# Reshaping a nanobody's interface with a bacterial nucleoside deaminase

The starting design was a nanobody modelled against a helix and a neighbouring loop and strand of a bacterial nucleoside deaminase. All structures and binding effects here were computed, not measured.

Target sequence: MKRSTEFNNFFMEEALKQAQLALDENEIPVGAIIVNRITNKVIAKAHNIVEKTKNPILHAEIVAINQSCQILSSKNLSDCDMYVTLEPCVIVKAVKLCYSKECTNGVIQFL

Starting nanobody: QVQLQESGGGLVQAGGSLRLSCAASGNTDDLYIMGWYRQAPGKEREFVAAIDDDGRTPYADSVKGRFTISRDNAKNTVYLQMNSLKPEDTAVYYCASLDYDYWGQGTQVTVSS

Folding the sequences together gives this model.
């Protein structure tokens, strides 16, 4: 089931707010949020913390996925969508091989 | 640490209007996205509307054009103006944070034909 453009724009703007937090912390300004597709509840919000943590894999997408799995106590994100301000990097694509997904304009629908 | 208190529910004739209020108290500094949900008897709770701190307001298709969400950040209060009410709008309406797992106790709206 695909979300309307209005909801995709709404949640992409929330991801942009996270990107601004990264910029304010001298990180590359990438933000991500993960939402429940049915309820529209925000499960996780995250931004790049690579420089802060000195950990090269802690991109916004990875941080958001980790937080979501912890909050849901599950590796299954099939009811969720992720909104990211930039196209996923190769590392994030490799992690997403564990999920069925559809990606359009920075929106990643976990299946 | 956050309490959400709804008010403004009641009984109304079809075609009528009601305005719901949701007052937030406690540690409200990071309640950026607020919204309304509803649950009719025997049905699952469904999304109605949300509002973020920039005033953007997505709505469920079933209420577009009839309901308006707004907020007054000085009062930590979110409103739902419900116009052109239909019997299908009968439900318990819940105020909620979309960022956190905070819910109000619900307020009953009953629309009679």
């Amino acid at each position: 089931m695909k979300r309307s453009t209005e909801f995709n724009n709404f949640f992409m703007e929330e991801a942009l707010k996270q990107a601004q937090l990264a910029l304010d912390e001298n990180e590359i300004p990438v933000g991500a949020i993960i939402v429940n597709r049915i309820t529209n509840k925000v499960i996780a919000k995250a931004h790049n913390i690579v420089e802060k943590t000195k950990n090269p894999i802690l991109h916004a997408e990875i941080v958001a996925i980790n937080q979501s799995c912890q909050i849901l106590s599950s590796k299954n994100l099939s009811d969720c969508d992720m909104y990211v301000t930039l196209e996923p990097c190769v590392i994030v694509k490799a992690v997403k091989l564990c999920y069925s997904k559809e990606c359009t304009n920075g929106v990643i629908q976990f299946l | 640490q956050v309490q959400l208190q709804e008010s403004g529910g009641g009984l109304v004739q079809a075609g009528g209007s009601l305005r719901l209020s949701c007052a937030a108290s406690g540690n409200t500094d990071d309640l950026y996205i607020m919204g309304w949900y509803r649950q009719a008897p025997g049905k699952e709770r469904e999304f109605v509307a949300a509002i973020d701190d920039d005033g953007r307001t997505p709505y469920a298709d079933s209420v577009k054009g009839r309901f308006t969400i707004s907020r007054d950040n000085a009062k930590n209060t979110v409103y739902l103006q419900m116009n052109s009410l239909k019997p299908e709008d009968t439900a318990v309406y819940y105020c909620a944070s979309l960022d956190y797992d905070y819910w109000g106790q619900g307020t009953q709206v009953t629309v009679s034909s």

Numbering runs sequentially along each chain, not by an antibody scheme. On the target helix, F10 was surrounded by binder I33, D52, R56 and P58. Target K17 formed salt bridges with binder D52, D53 and D54, and target E14 with binder R56. CDR3 lay along target K41, V42 and K45, with framework residues supporting both patches.

Each step was made on the best design so far, called the reference, and compared with it.

## CDR1 and CDR2 along the helix

Step 1 made the substitution Y32->D in CDR1, and the predicted hold on the target became far tighter. The tyrosine had only grazed target K45, whereas the aspartate formed a salt bridge with target K17. That pairing apparently outweighed both the nearby negative charge of target E14 and the loss of binder D53's bridge to K17. This variant became the reference.

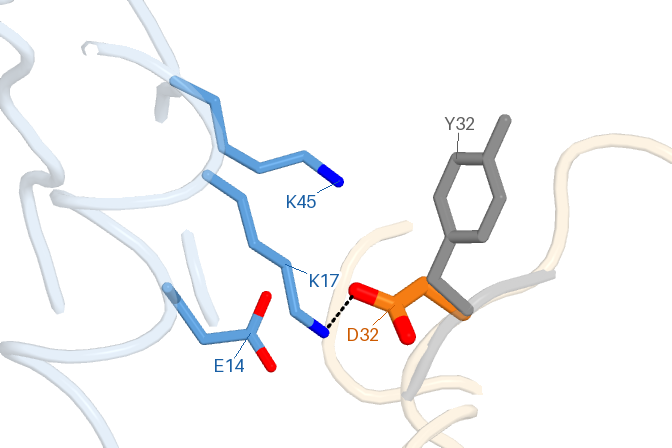
Y32->D near target E14, K17 and K45, with the old side chain gray, the new one orange and target residues blue. Dashes in these pictures mark polar contacts in a single prediction; only those that persist from model to model count as bonds in the text.

Step 2 placed T57->R in CDR2, and computed affinity decreased, so threonine stayed. Both side chains merely brushed target E6. The arginine gained no salt bridge from that acidic neighbour, and the contacts did not explain the decline.

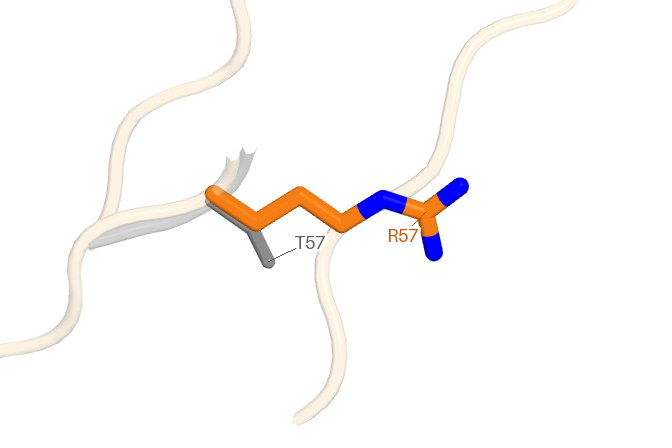
T57->R, with no target residue close enough to be drawn.

In step 3, the P58->F variant was expected to bind more weakly than the reference. Phenylalanine lay against target E6, F7 and F10, just as proline had. Its large, rigid ring reached no new partner and may have fitted this patch less comfortably. It was not kept.

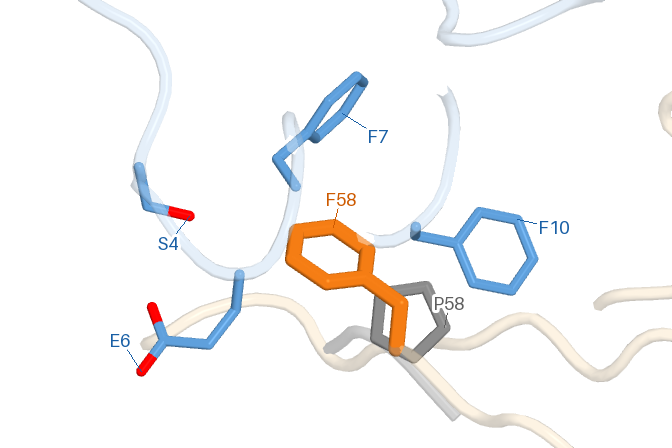
P58->F with target S4, E6, F7 and F10.

Step 4 combined D54->E + R56->K, leaving the modelled hold about the same. The glutamate lost position 54's salt bridge with target K17, while binder D53 regained one. Arginine had touched target F10 and E13, hydrogen-bonded to the F10 backbone and bridged to E14; lysine kept only the F10 packing. Gains and losses may have balanced, and the reference stood.

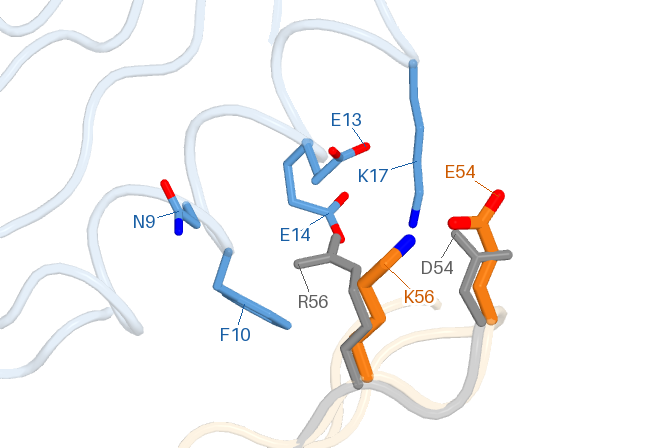
D54->E + R56->K with target N9, F10, E13, E14 and K17.

## CDR3 at the target loop, and charges facing the helix

Step 5 introduced L98->D in CDR3, and predicted affinity fell. Leucine had made a backbone-to-backbone hydrogen bond with target V42. Aspartate instead rested against V42 and K45 and took over the K45 salt bridge from binder D99. Binder Y37 also lost its hydrogen bond to target T39. New contacts from binder D30 and Y37 apparently did not compensate, and leucine stayed.

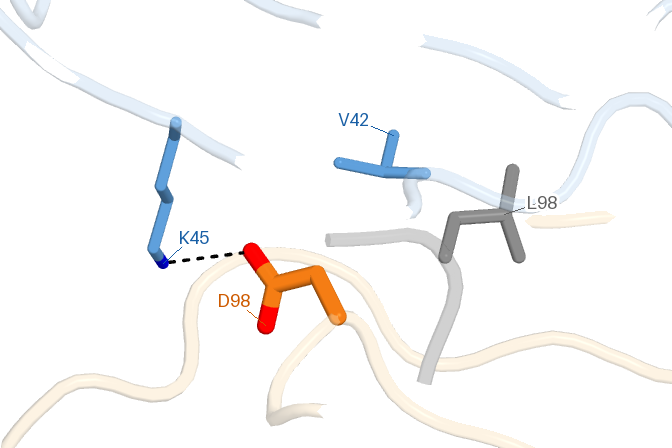
L98->D with target V42 and K45, the old binder laid onto the new pose.

The step 6 variant, D32->Y + L98->Y, was expected to bind far more weakly and was discarded. It could not be placed reliably on the target, so its contacts were unknown. It removed the aspartate that paired with target K17 and altered the residue bonded to target V42, and this step alone could not divide the blame.

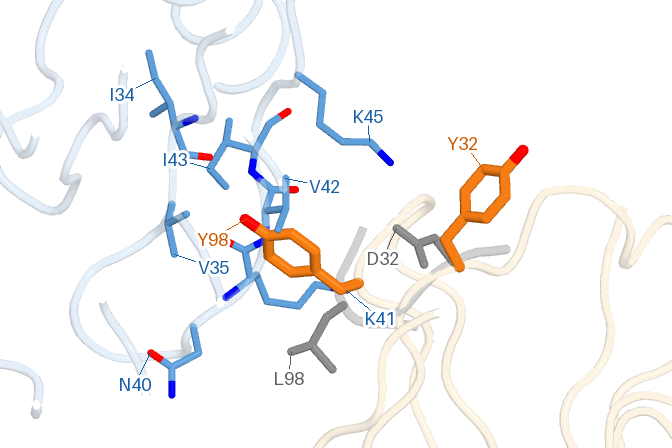
D32->Y + L98->Y laid onto the earlier design's pose, with target I34, V35, N40, K41, V42, I43 and K45.

Step 7 paired D32->K + R56->N, and the predicted hold was far looser. No trustworthy arrangement emerged, and neither substitution was kept. In the reference geometry, lysine would have put a positive charge near target K17, while asparagine would have given up the salt bridge with target E14. Either could have contributed.

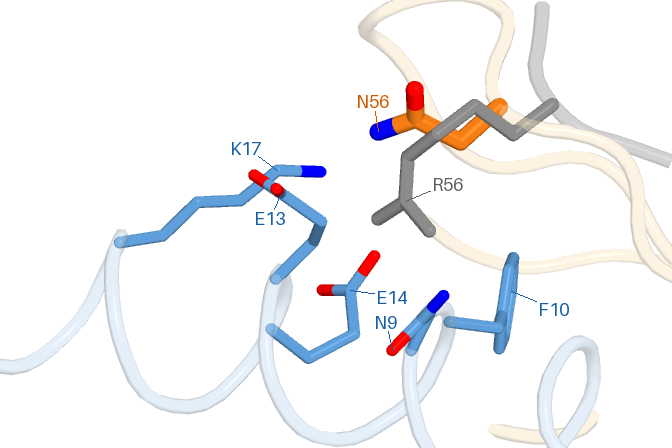
R56->N with target N9, F10, E13, E14 and K17.

Step 8 tested R56->S alone, and computed affinity dropped sharply. Serine still touched target F10 but lost the hydrogen bond to its backbone, the packing on E13 and the bridge to E14. With binder D32 and D52 both close to target E14, a positive residue at 56 may have been easing a crowd of negative charges. Arginine stayed.

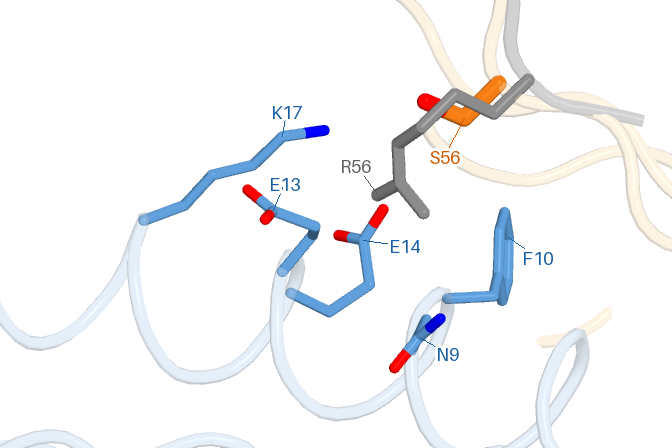
R56->S with target N9, F10, E13, E14 and K17.

In step 9, L98->F was expected to weaken binding greatly. The reference's backbone bond to target V42 could not be assessed in the variant, which found no dependable placement. Phenylalanine is hydrophobic like leucine, so size or shape was the likelier problem. The reference was unchanged.

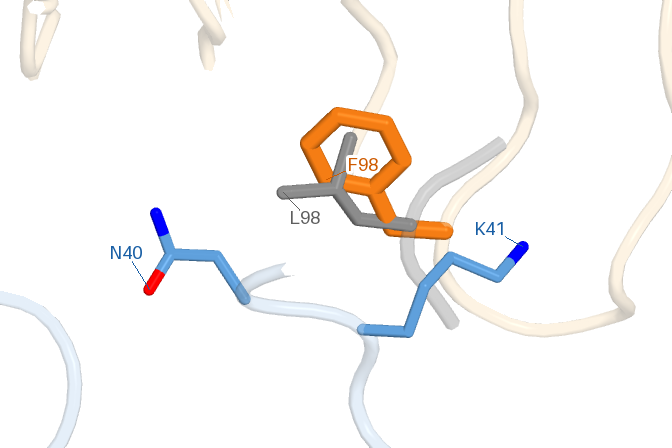
L98->F laid onto the earlier design's pose, with target N40 and K41.

Step 10 tried L98->Y by itself, and the modelled hold was far looser. Again the binder's position was uncertain, and leucine was retained. This substitution was thus enough for a large loss even with D32 intact, suggesting that aromatic rings sat poorly beside the target loop.

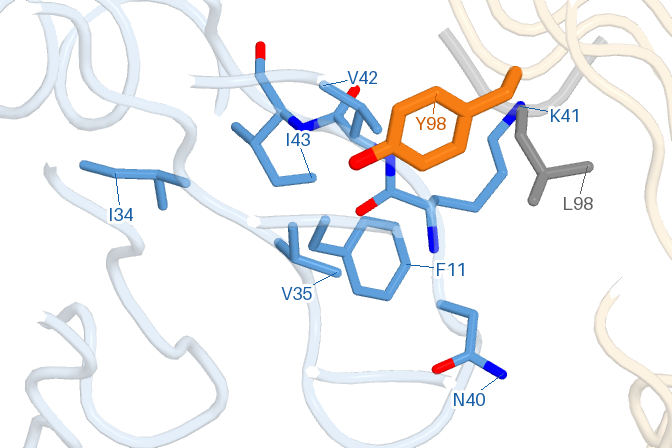
L98->Y laid onto the earlier design's pose, with target F11, I34, V35, N40, K41, V42 and I43.

## CDR2 around target F10 and E14

Step 11 put R56->F on the binder, and predicted affinity decreased. The ring lay against target F10 but could not reproduce arginine's polar contacts. Although binder D32 gained a salt bridge with target K45, the variant was set aside. The loss was smaller than with serine, perhaps because a ring covered F10 better.

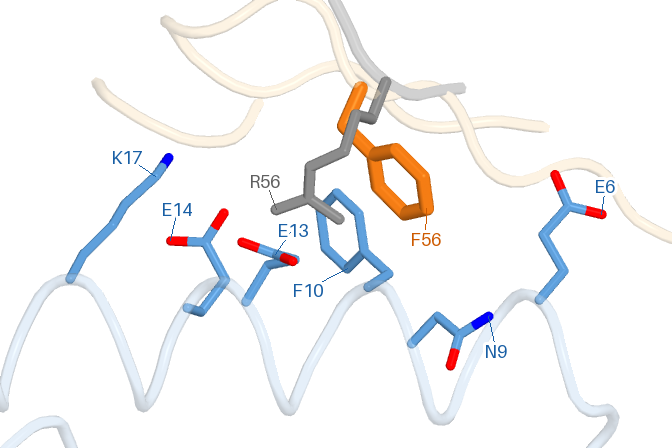
R56->F with target E6, N9, F10, E13, E14 and K17.

The D52->Y variant of step 12 was expected to bind much more weakly than the reference. Aspartate had sat against target F10, close to E14 and bridged to K17. Tyrosine yielded no credible bound arrangement and was dropped; it may have been too bulky for a position so near the helix.

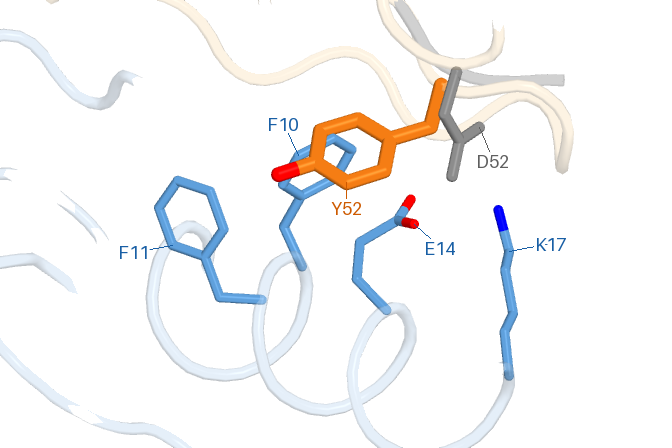
D52->Y laid onto the earlier design's pose, with target F10, F11, E14 and K17.

Step 13 made the substitution D52->N, and the predicted hold tightened. Asparagine, similar in size but neutral, kept the packing on target F10 and hydrogen-bonded to E14. Turning a repulsion into a hydrogen bond seemed worth more than the lost K17 bridge.

The neighbours adjusted too. Binder R56 moved its salt bridge from target E14 to E13, gave up its bond to the F10 backbone and no longer sat near K17, while binder L98 gained packing on target N40. This variant became the reference.

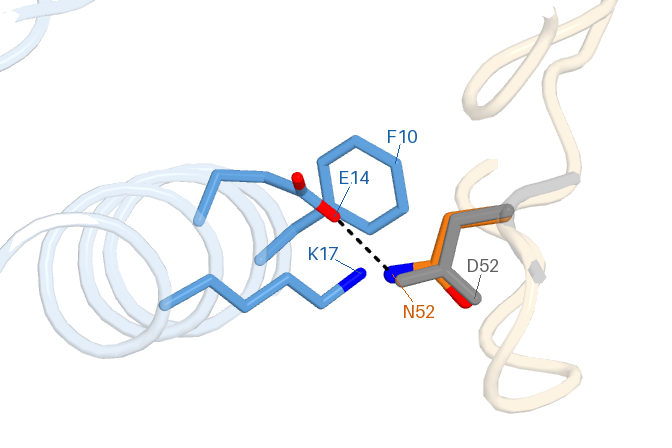
D52->N with target F10, E14 and K17.

## Hydrophobic side chains in CDR1 and CDR3

Step 14 joined I33->L + L98->F, and computed affinity fell steeply. In the reference, I33 had rested on target F10 and E14, and L98 had engaged target N40 and V42. The variant's placement was too uncertain to reveal what either new side chain did, and both were dropped.

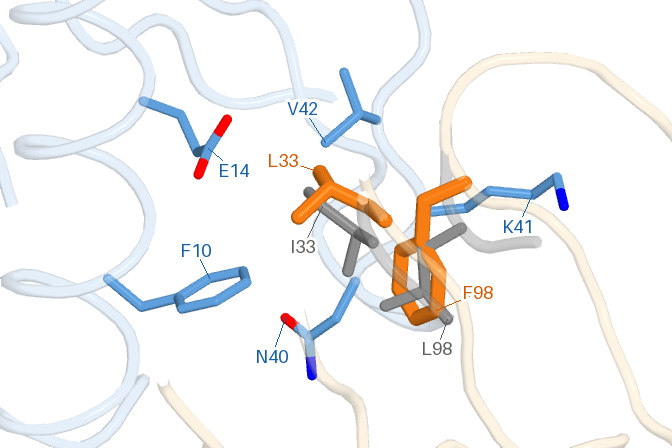
I33->L + L98->F with target F10, E14, N40, K41 and V42.

In step 15, L98->F alone, now alongside N52, was expected to bind far more weakly. This time the contacts could be read: phenylalanine kept both the packing on target N40 and the backbone bond to V42, but binder F47 lost contact with N40. The ring may have disturbed nearby packing, though so small a difference hardly explained so large a loss. Leucine stayed.

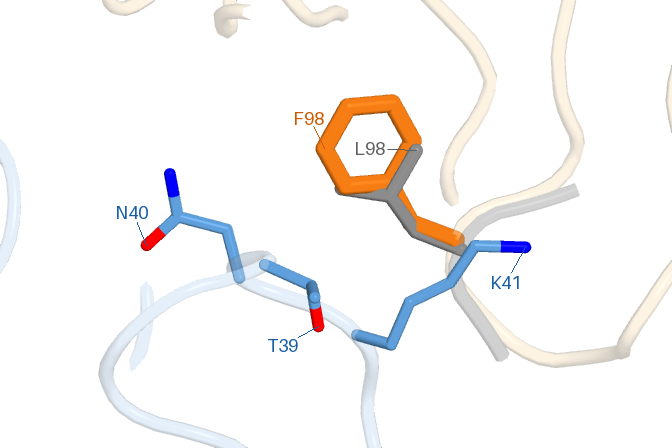
L98->F with target T39, N40 and K41.

## The helix face from target E6 to K17

Step 16 combined D54->S + P58->L, and the modelled hold grew tighter. Serine gave up a salt bridge with target K17, escaped the repulsion from E14 and hydrogen-bonded to E13. Leucine kept proline's contacts with target E6, F7 and F10 and also reached F11, which phenylalanine had not.

Elsewhere, binder N52 gained a hydrogen bond to target E13, binder D53 bridged to target K17, and binder D99 settled against target K45, while binder R56 lost its packing on E13. Neither substitution was tested alone, so neither could claim the credit. Both entered the reference.

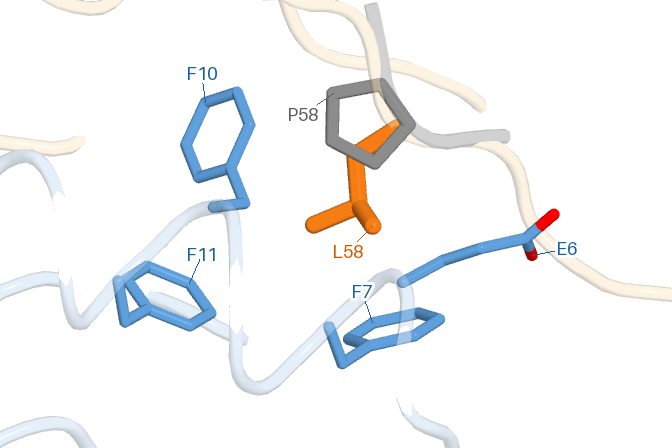
P58->L with target E6, F7, F10 and F11.

Step 17 introduced S54->R, and predicted affinity decreased greatly. The hydrogen bond to target E13 vanished, arginine found no lasting partner, and the binder shifted on the target. Despite the nearby glutamates, a long, positive side chain seemed not to suit this spot, and serine was retained.

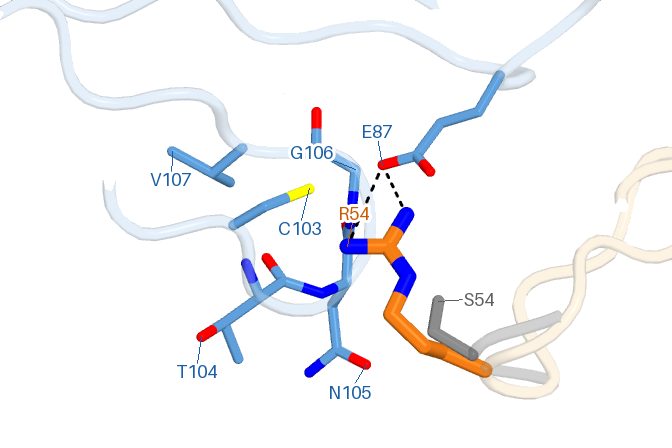
S54->R with target E87, C103, T104, N105, G106 and V107, the old binder laid onto the new pose.

In step 18, the R56->S variant was expected to bind about as tightly as the reference. Serine kept the packing on target F10 and replaced the E13 salt bridge with a hydrogen bond, while binder S54 lost its own bond to E13. The same substitution had been very costly in step 8. With binder positions 52 and 54 now neutral, arginine's charge was plausibly less necessary. Without a gain, the reference kept R56.

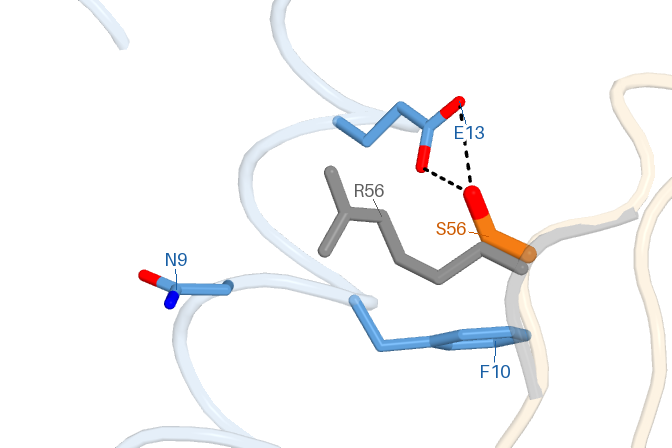
R56->S with target N9, F10 and E13.

Step 19 paired D32->E + I33->G, and the predicted hold loosened. In the reference, D32 bridged to both target K17 and K45; glutamate kept only the K45 bridge and remained near E14. Glycine lost isoleucine's packing on target F10 and E14, and CDR3 lost packing on target N40, V42 and K45. Binder A50 and R56 gained contacts with the helix, but binder D53 came near the like charge of target E14. Either substitution could have been responsible, and neither was kept.

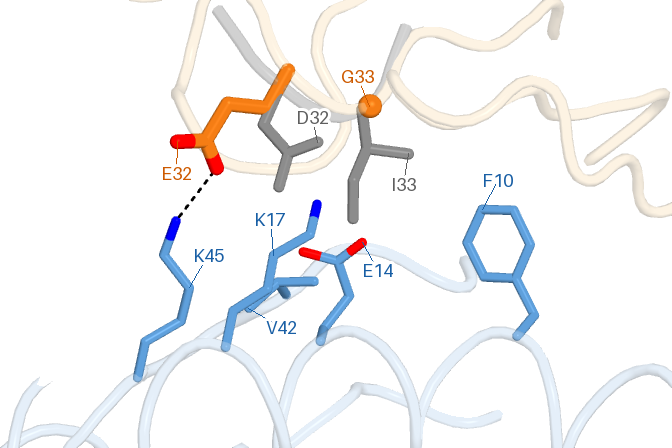
D32->E + I33->G with target F10, E14, K17, V42 and K45.

## The whole interface

The best design was the reference from step 16, carrying Y32->D + D52->N + D54->S + P58->L. It was predicted to bind far better than the starting nanobody, although confidence in its modelled interface was only moderate.

Final nanobody: QVQLQESGGGLVQAGGSLRLSCAASGNTDDLDIMGWYRQAPGKEREFVAAINDSGRTLYADSVKGRFTISRDNAKNTVYLQMNSLKPEDTAVYYCASLDYDYWGQGTQVTVSS

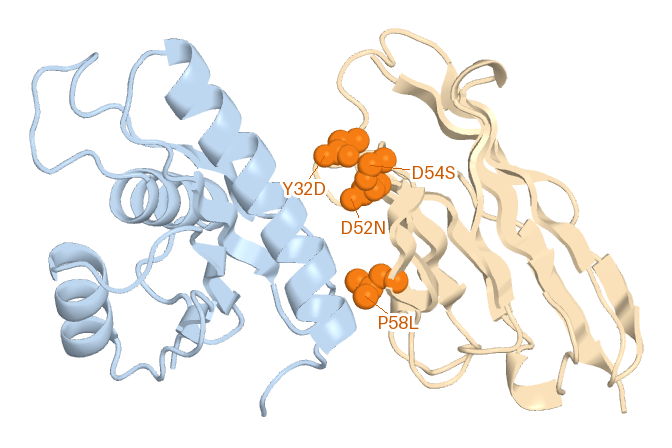
The final complex, with the target pale blue, the binder pale orange and the side chains that differ from the start as orange spheres.

Against this target, the predictions favored hydrophobic cover for the helix's aromatic face. Binder I33 lay on target F10, binder F47 on target F7, and a leucine at binder position 58 spanned F7, F10 and F11.

Around that face, they favored carefully placed charge: aspartate at binder position 32 to meet target K17 and K45, supported by binder D53, but small, neutral hydrogen-bonding residues beside target E13 and E14. Asparagine at 52 helped by itself, whereas serine at 54 and leucine at 58 were supported only as a pair. Arginine at 56 mattered while its neighbours were acidic, and serine did about as well afterwards.

At the target loop and strand, the predictions favored keeping binder L98, with its backbone bond to target V42, next to the bridge from binder D99 to target K45. They disfavored aromatic residues at binder positions 52, 58 and 98, aspartate at 98, and arginine at 54 or 57. An opposite charge nearby on the target was not enough to make a charged substitution pay.